# Mutating a minibinder against a nucleotidyltransferase

The target was a nucleotidyltransferase from Actinomycetota.

Target sequence: MTRRRLVLAEHRDAIVDIVRRHHGVNVSLFGSMARGDDNESSDVDLLVEFEPNSSIFDLMDIQESVESLLGISVDVVSVGGLKPRDRHILNEAISFYSDFK

Starting binder sequence: QWKPPPADTRPPRFEVDPPVVDENGNPLTLVAQRDKRDARRRYYFYLETDDDNARAILDASGQPLVLTKEEGRRYLSQ

Modelled complex:
């Protein structure tokens, strides 16, 4: 497990709290860190499900806040914004609420 | 027609509510793509089809909508 992956796990509760403050109801890890093939330059890839009446600005706020918290580049993808070609993300996603910790 | 500048990374995308659909009934997505050449940290806000064709959102002057995050929050939140 890389140093970046350990830092992510250490801040799990803070990330969940940031997501909830910005109208996210679920957050999951995907990408290289979820697959276990990350390296020391890998981004953090977060999949967020938003409540109704949320906006792209909630997503942007989450991205900025988590980047500030971790000091690591973060990409945030909304569940509602997934296109058919992105559905593979759902297969690899690891919820912060279940097996992440 | 209009195209956004090339992007180095995948810009943030978000569902539109209520949905705006294309000619085939497929919903469009909202994209916020940072203009990396703009010192004011402005974003192009545009719509995108399922096959990644960009459709400009136009401001009152008929130009592509370009706003800071805070301006966008006011303008697009109604």
């Amino acid at each position: 497990m890389t140093r970046r992956r350990l830092v992510l796990a250490e801040h799990r509760d803070a990330i969940v709290d940031i997501v909830r403050r910005h109208h996210g109801v679920n957050v999951s890890l995907f990408g290289s860190m979820a697959r276990g093939d990350d390296n020391e330059s890998s981004d953090v890839d977060l999949l967020v499900e938003f409540e109704p009446n949320s906006s792209i600005f909630d997503l942007m706020d989450i991205q900025e806040s988590v980047e500030s918290l971790l000091g690591i580049s973060v990409d945030v993808v909304s569940v509602g914004g997934l296109k058919p070609r992105d559905r593979h993300i759902l297969n690899e996603a690891i919820s912060f609420y279940s097996d992440f910790k | 027609q209009w195209k956004p500048p090339p992007a180095d990374t995948r810009p943030p995308r978000f569902e539109v509510d209520p949905p705006v659909v294309d000619e085939n009934g497929n919903p469009l997505t909202l994209v916020a793509q940072r203009d990396k050449r703009d010192a004011r940290r402005r974003y192009y806000f545009y719509l995108e089809t399922d096959d990644d064709n960009a459709r400009a959102i136009l401001d009152a002057s008929g130009q592509p909508l370009v706003l800071t995050k805070e301006e966008g929050r006011r303008y697009l939140s109604q």

All structures and binding outcomes here were predicted by computer rather than measured, with variants ranked by a model's score for the interface.

## Variant 1: R10E

R10E left predicted binding about the same, and the starting design remained the parent. Binder Arg10, in a loop, had formed a salt bridge with target Asp86, whereas glutamate found no lasting partner. Tolerance of a charge reversal suggested that this bridge contributed little.

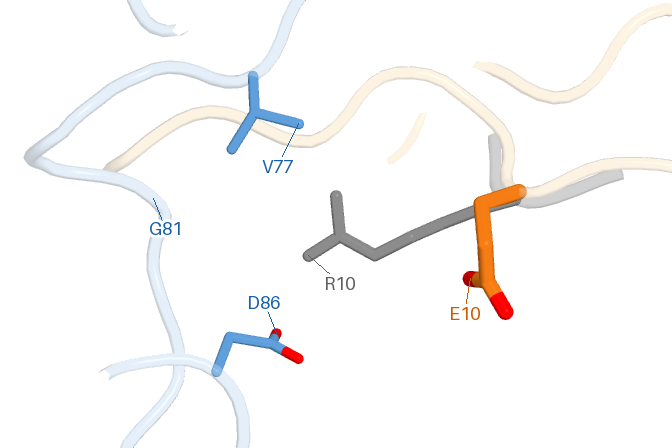
R10E, with the old side chain in gray, the new one in orange, and target Val77, Gly81 and Asp86 in blue. Here and below, any dashes link polar atoms that lie close in one sampled model; the text goes by what most predictions agree on, which may be fewer bonds.

## Variant 2: R13K and R73I

Together, R13K and R73I gave a predicted loss and were dropped. In the binder's first strand, Lys13 preserved the backbone hydrogen bond to target Ser78. In its helix, Ile73 still lay against target Phe57 but could not replace arginine's salt bridge to target Asp61. That missing bridge was a plausible cause, although neither mutation was tested alone.

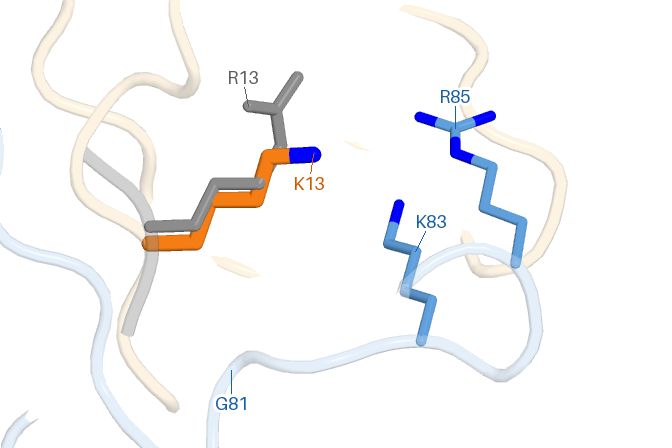
R13K beside target Gly81, Lys83 and Arg85.

## Variant 3: E15P and S77N

The variant carrying E15P and S77N was superior by the score and became the parent. Binder Pro15 rested against target Gly80, as glutamate had, while loop position 77 made no stable target contact with either side chain. Proline may have stiffened the loop following the first strand, but the contacts did not explain the gain or show which mutation produced it.

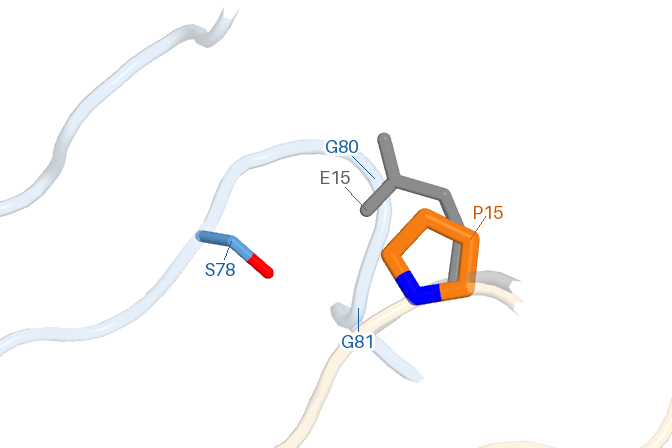
E15P near target Ser78, Gly80 and Gly81.

## Variant 4: K69Y and Q78E

K69Y with Q78E was expected to hurt binding, so neither was kept. From the binder's helix, Lys69 had lain along target Met60 and Glu64 and formed salt bridges with Asp61 and Glu64. Tyrosine met target Phe57 and hydrogen-bonded to Asp61, but lacked the charge to complement the acidic pair, which may explain the loss. The binder's last residue also gave up its glancing contact with target Ser55 and Phe57, so Q78E could have contributed.

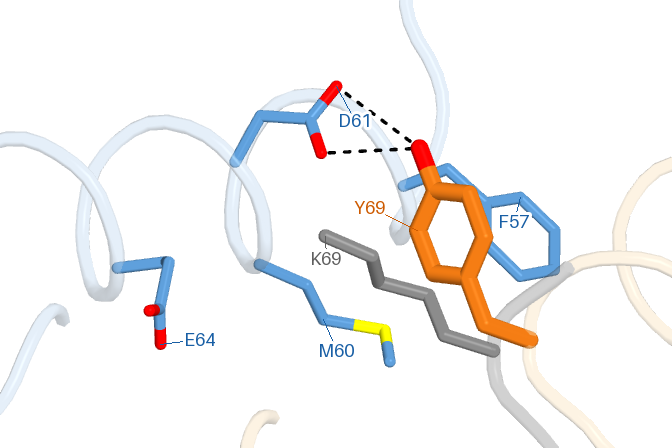
K69Y with target Phe57, Met60, Asp61 and Glu64.

## Variant 5: L30V

The prediction was essentially unchanged by L30V, and the parent stood. Leucine and valine at this site in the binder's second strand both reached target Ile56, suggesting that the smaller hydrophobic side chain was sufficient.

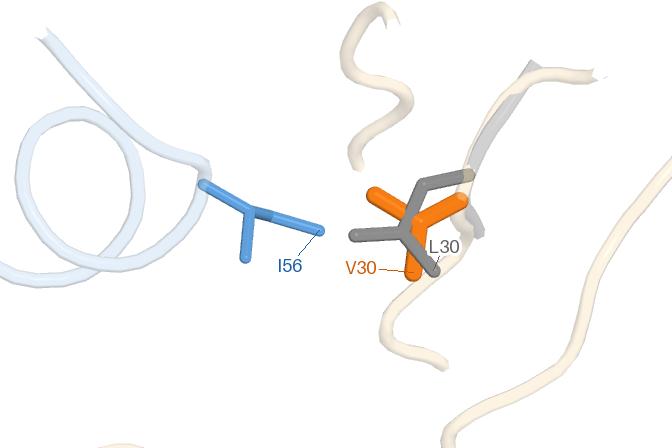
L30V next to target Ile56.

## Variant 6: T29Y

T29Y brought a predicted gain and was carried forward. Threonine in the binder's second strand had only grazed target Gly81 and Lys83, while tyrosine settled against Gly81. Glycine leaves the backbone exposed, offering a surface that can suit an aromatic ring.

Binder Arg13 also gained a hydrogen bond to the target's Gly81 backbone and contact with Lys83, although binder Thr49 lost its backbone hydrogen bond to that lysine. The benefit may have come from a better overall fit around this target loop.

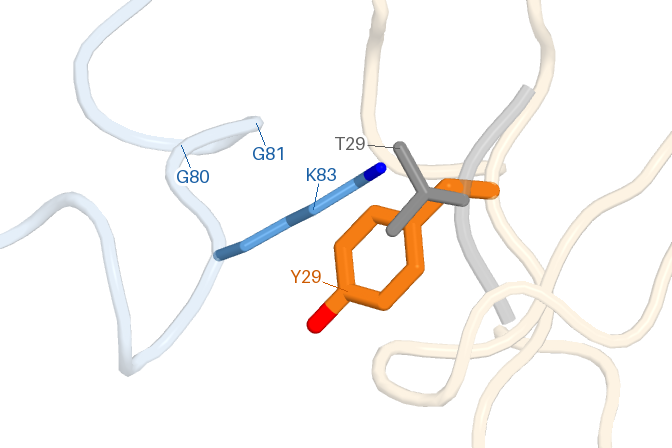
T29Y alongside target Gly80, Gly81 and Lys83.

## Variant 7: A32Q

By the score, A32Q was inferior to the parent, and it was set aside. Ala32, in the binder's second strand, had touched target Met60, and glutamine reached both Ile56 and Met60. The added contact probably came at the price of placing a larger, polar side chain against two hydrophobic ones.

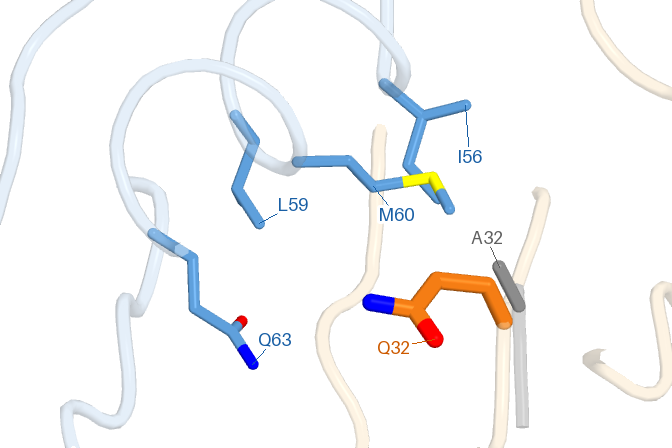
A32Q with target Ile56, Leu59, Met60 and Gln63.

## Variant 8: G72A

A predicted loss followed G72A, so glycine stayed. Gly72, in the binder's helix, had only brushed target Phe57, and alanine made fuller contact. Alanine usually stabilizes a helix relative to glycine, but here its methyl group may have crowded the interface. Consistent with that, binder Pro12 lost contact with target Ile56, and binder Arg41 lost a salt bridge to target Glu67.

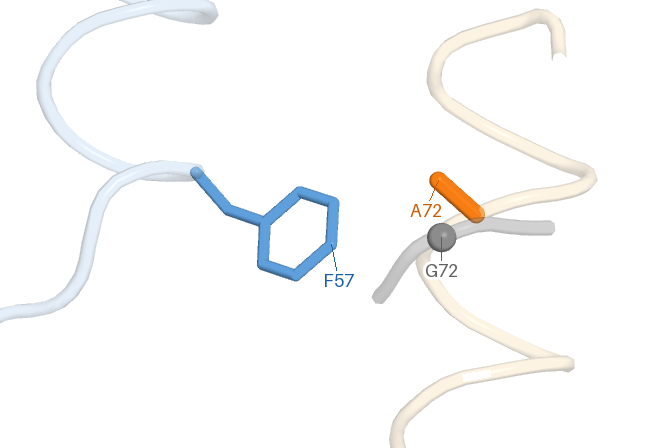
G72A beside target Phe57.

## Variant 9: G72W

G72W was also expected to hurt and was discarded. Tryptophan pressed against target Phe57, but binder Pro12 moved from target Ile56 and Leu59 to Val77. With both a small and a large replacement disfavored, the likely reading was that glycine left room for Phe57 and let the rest of the binder seat closely.

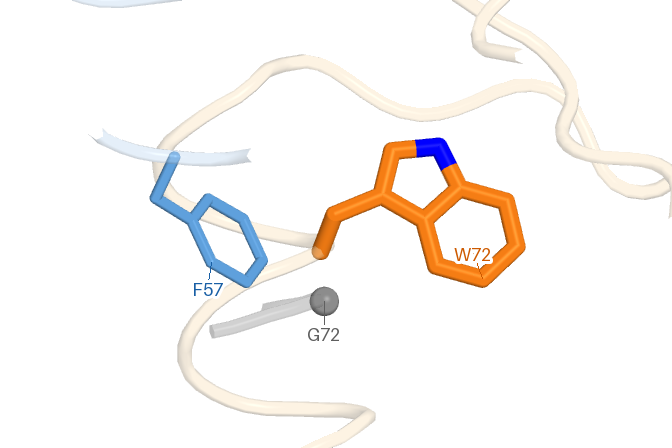
G72W beside target Phe57.

## Variant 10: P12F

P12F was expected to help binding, and this variant became the parent. Proline in the binder's first strand had contacted target Ile56 and Leu59. Phenylalanine kept both and extended to Met60 and Gln63, probably covering the largely hydrophobic face of the target helix more completely. Meanwhile, binder Arg10 exchanged its salt bridge with target Asp86 for contact with Val77.

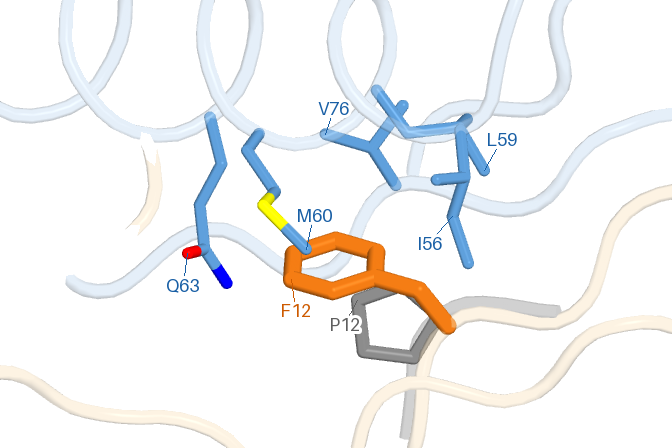
P12F among target Ile56, Leu59, Met60, Gln63 and Val76.

## Variant 11: A39S

A39S made no appreciable difference to the score and was not adopted. Neither residue at this binder loop position engaged the target consistently, which fit the neutral result.

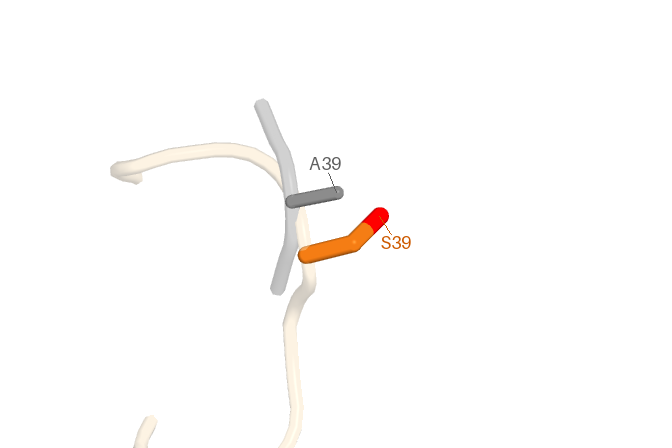
A39S, with no target residue close enough to be drawn.

## Variant 12: K69D

K69D produced a predicted loss, and the parent kept its lysine. Aspartate removed the binder helix's salt bridges from position 69 to target Asp61 and Glu64, along with its packing against Met60 and Glu64. It also put a negative charge near both acidic residues. This single mutation supported the inference that the site favored a long, positively charged side chain.

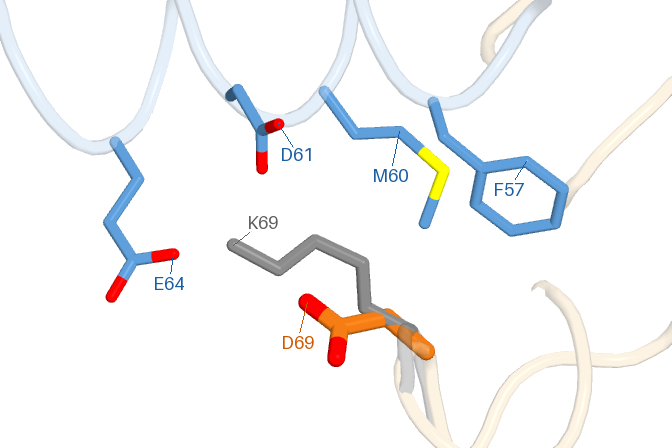
K69D with target Phe57, Met60, Asp61 and Glu64.

## Variant 13: R10Y and E48A

Combining R10Y and E48A caused a large predicted loss, and both were rejected. Binder Arg10 had rested on target Asp75 and Val77, while Glu48, in the binder's third strand, had formed a salt bridge with target Lys83. Neither replacement held a target contact. The binder also shifted on the target, and its Phe12 lost contact with target Leu59. Either mutation, or their combination, could have been responsible.

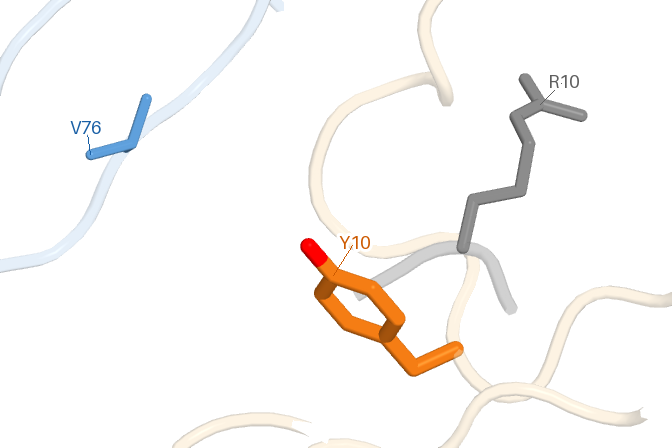
R10Y near target Val76, with the old binder laid onto the new pose.

## Variant 14: E48Q

E48Q scored about level with the parent, which was retained. Binder Gln48 only skimmed target Lys83, so the salt bridge disappeared at little apparent cost. Losing that bridge alone therefore seemed unlikely to explain the large drop with R10Y and E48A.

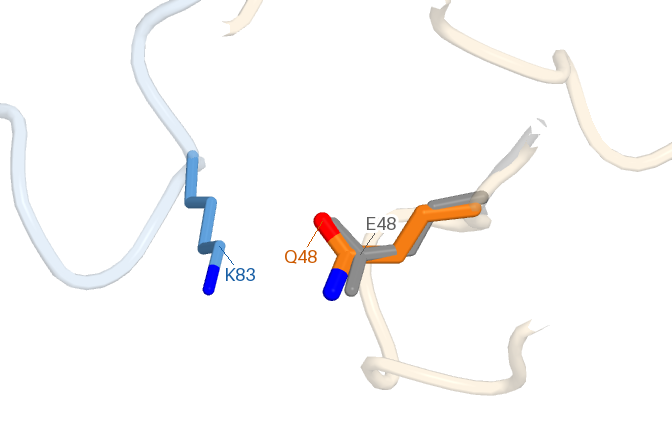
E48Q next to target Lys83.

## Variant 15: Y29S and D52P

The pairing of Y29S and D52P was inferior by the score and was not carried forward. Binder Ser29 no longer reached target Gly81, and binder Arg13 lost its hydrogen bond there. In the binder's fourth strand, proline eliminated Asp52's salt bridges to target Lys83 and Arg85 and may also have distorted the backbone. Both mutations removed contacts, so their shares of the loss could not be separated.

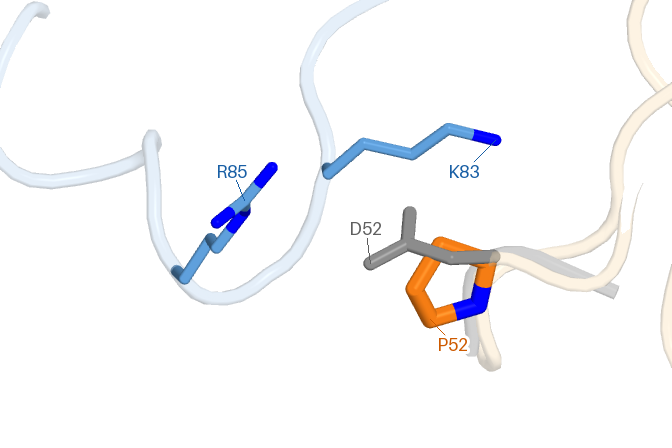
D52P near target Lys83 and Arg85.

## Variant 16: E48N

With E48N, predicted binding held steady and the parent was unchanged. Binder Asn48 made no persistent target contact, again suggesting that the salt bridge to target Lys83 was dispensable.

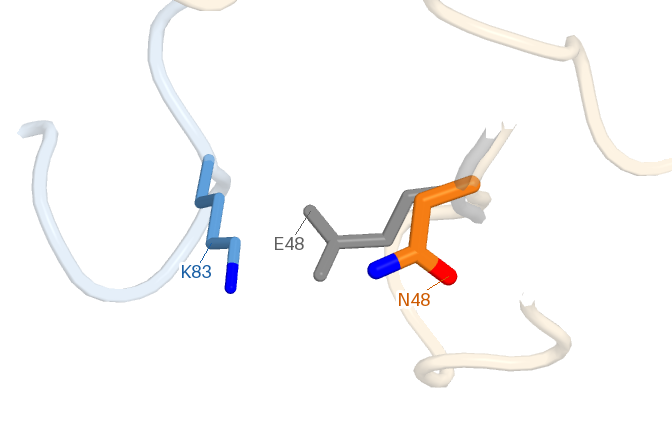
E48N next to target Lys83.

## Variant 17: E48D

E48D was expected neither to help nor to hurt, and glutamate stayed. Binder Asp48 maintained the salt bridge to target Lys83 despite its shorter reach. Single mutations here thus fared alike whether or not the bridge survived.

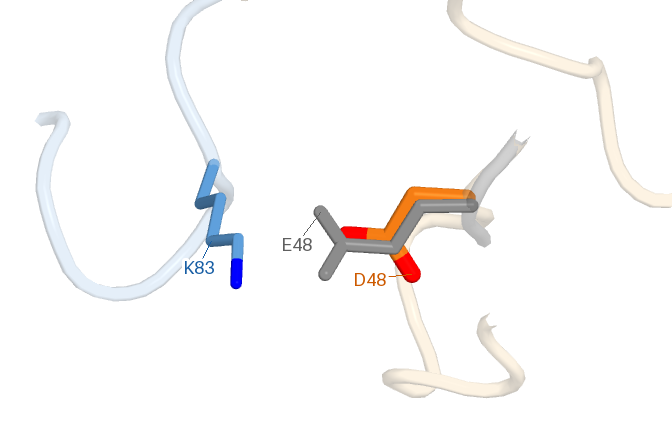
E48D next to target Lys83.

## The final design

The best design was variant 10, which carried E15P, S77N, T29Y and P12F. It was far superior to the starting binder by the score, and its interface was predicted with confidence.

Final binder sequence: QWKPPPADTRPFRFPVDPPVVDENGNPLYLVAQRDKRDARRRYYFYLETDDDNARAILDASGQPLVLTKEEGRRYLNQ

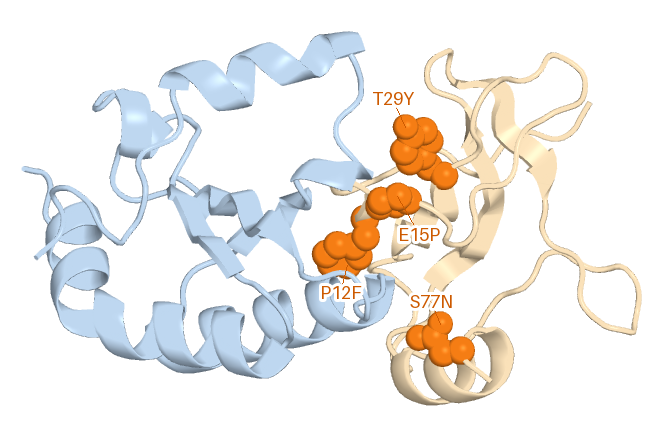
The whole final complex, with the target in pale blue, the binder in pale orange and the side chains that differ from the start as orange spheres.

## What this target wants from a binder

The predictions favored hydrophobic coverage of the target helix bearing Ile56, Phe57, Leu59 and Met60. Phenylalanine was preferred to proline at binder position 12, and either leucine or valine served at 30. Binder Phe14, Tyr43, Phe45 and Leu76 completed this surface in the model, though they were never varied.

Beside that patch, the predictions favored positive charge facing target Asp61 and Glu64, most clearly binder Lys69 and possibly Arg73. At target Gly81, they preferred an aromatic tyrosine to threonine at binder position 29. Support for binder Asp52, opposite target Lys83 and Arg85, came only from a paired mutation, as did support for Pro15 and Asn77.

The changes to avoid, by these predictions, were a negative charge at binder position 69, a bulky polar residue at 32, added bulk at Gly72, and R10Y combined with E48A. More contact did not always help, and the salt bridges from binder positions 10 and 48 could each be lost with little predicted effect.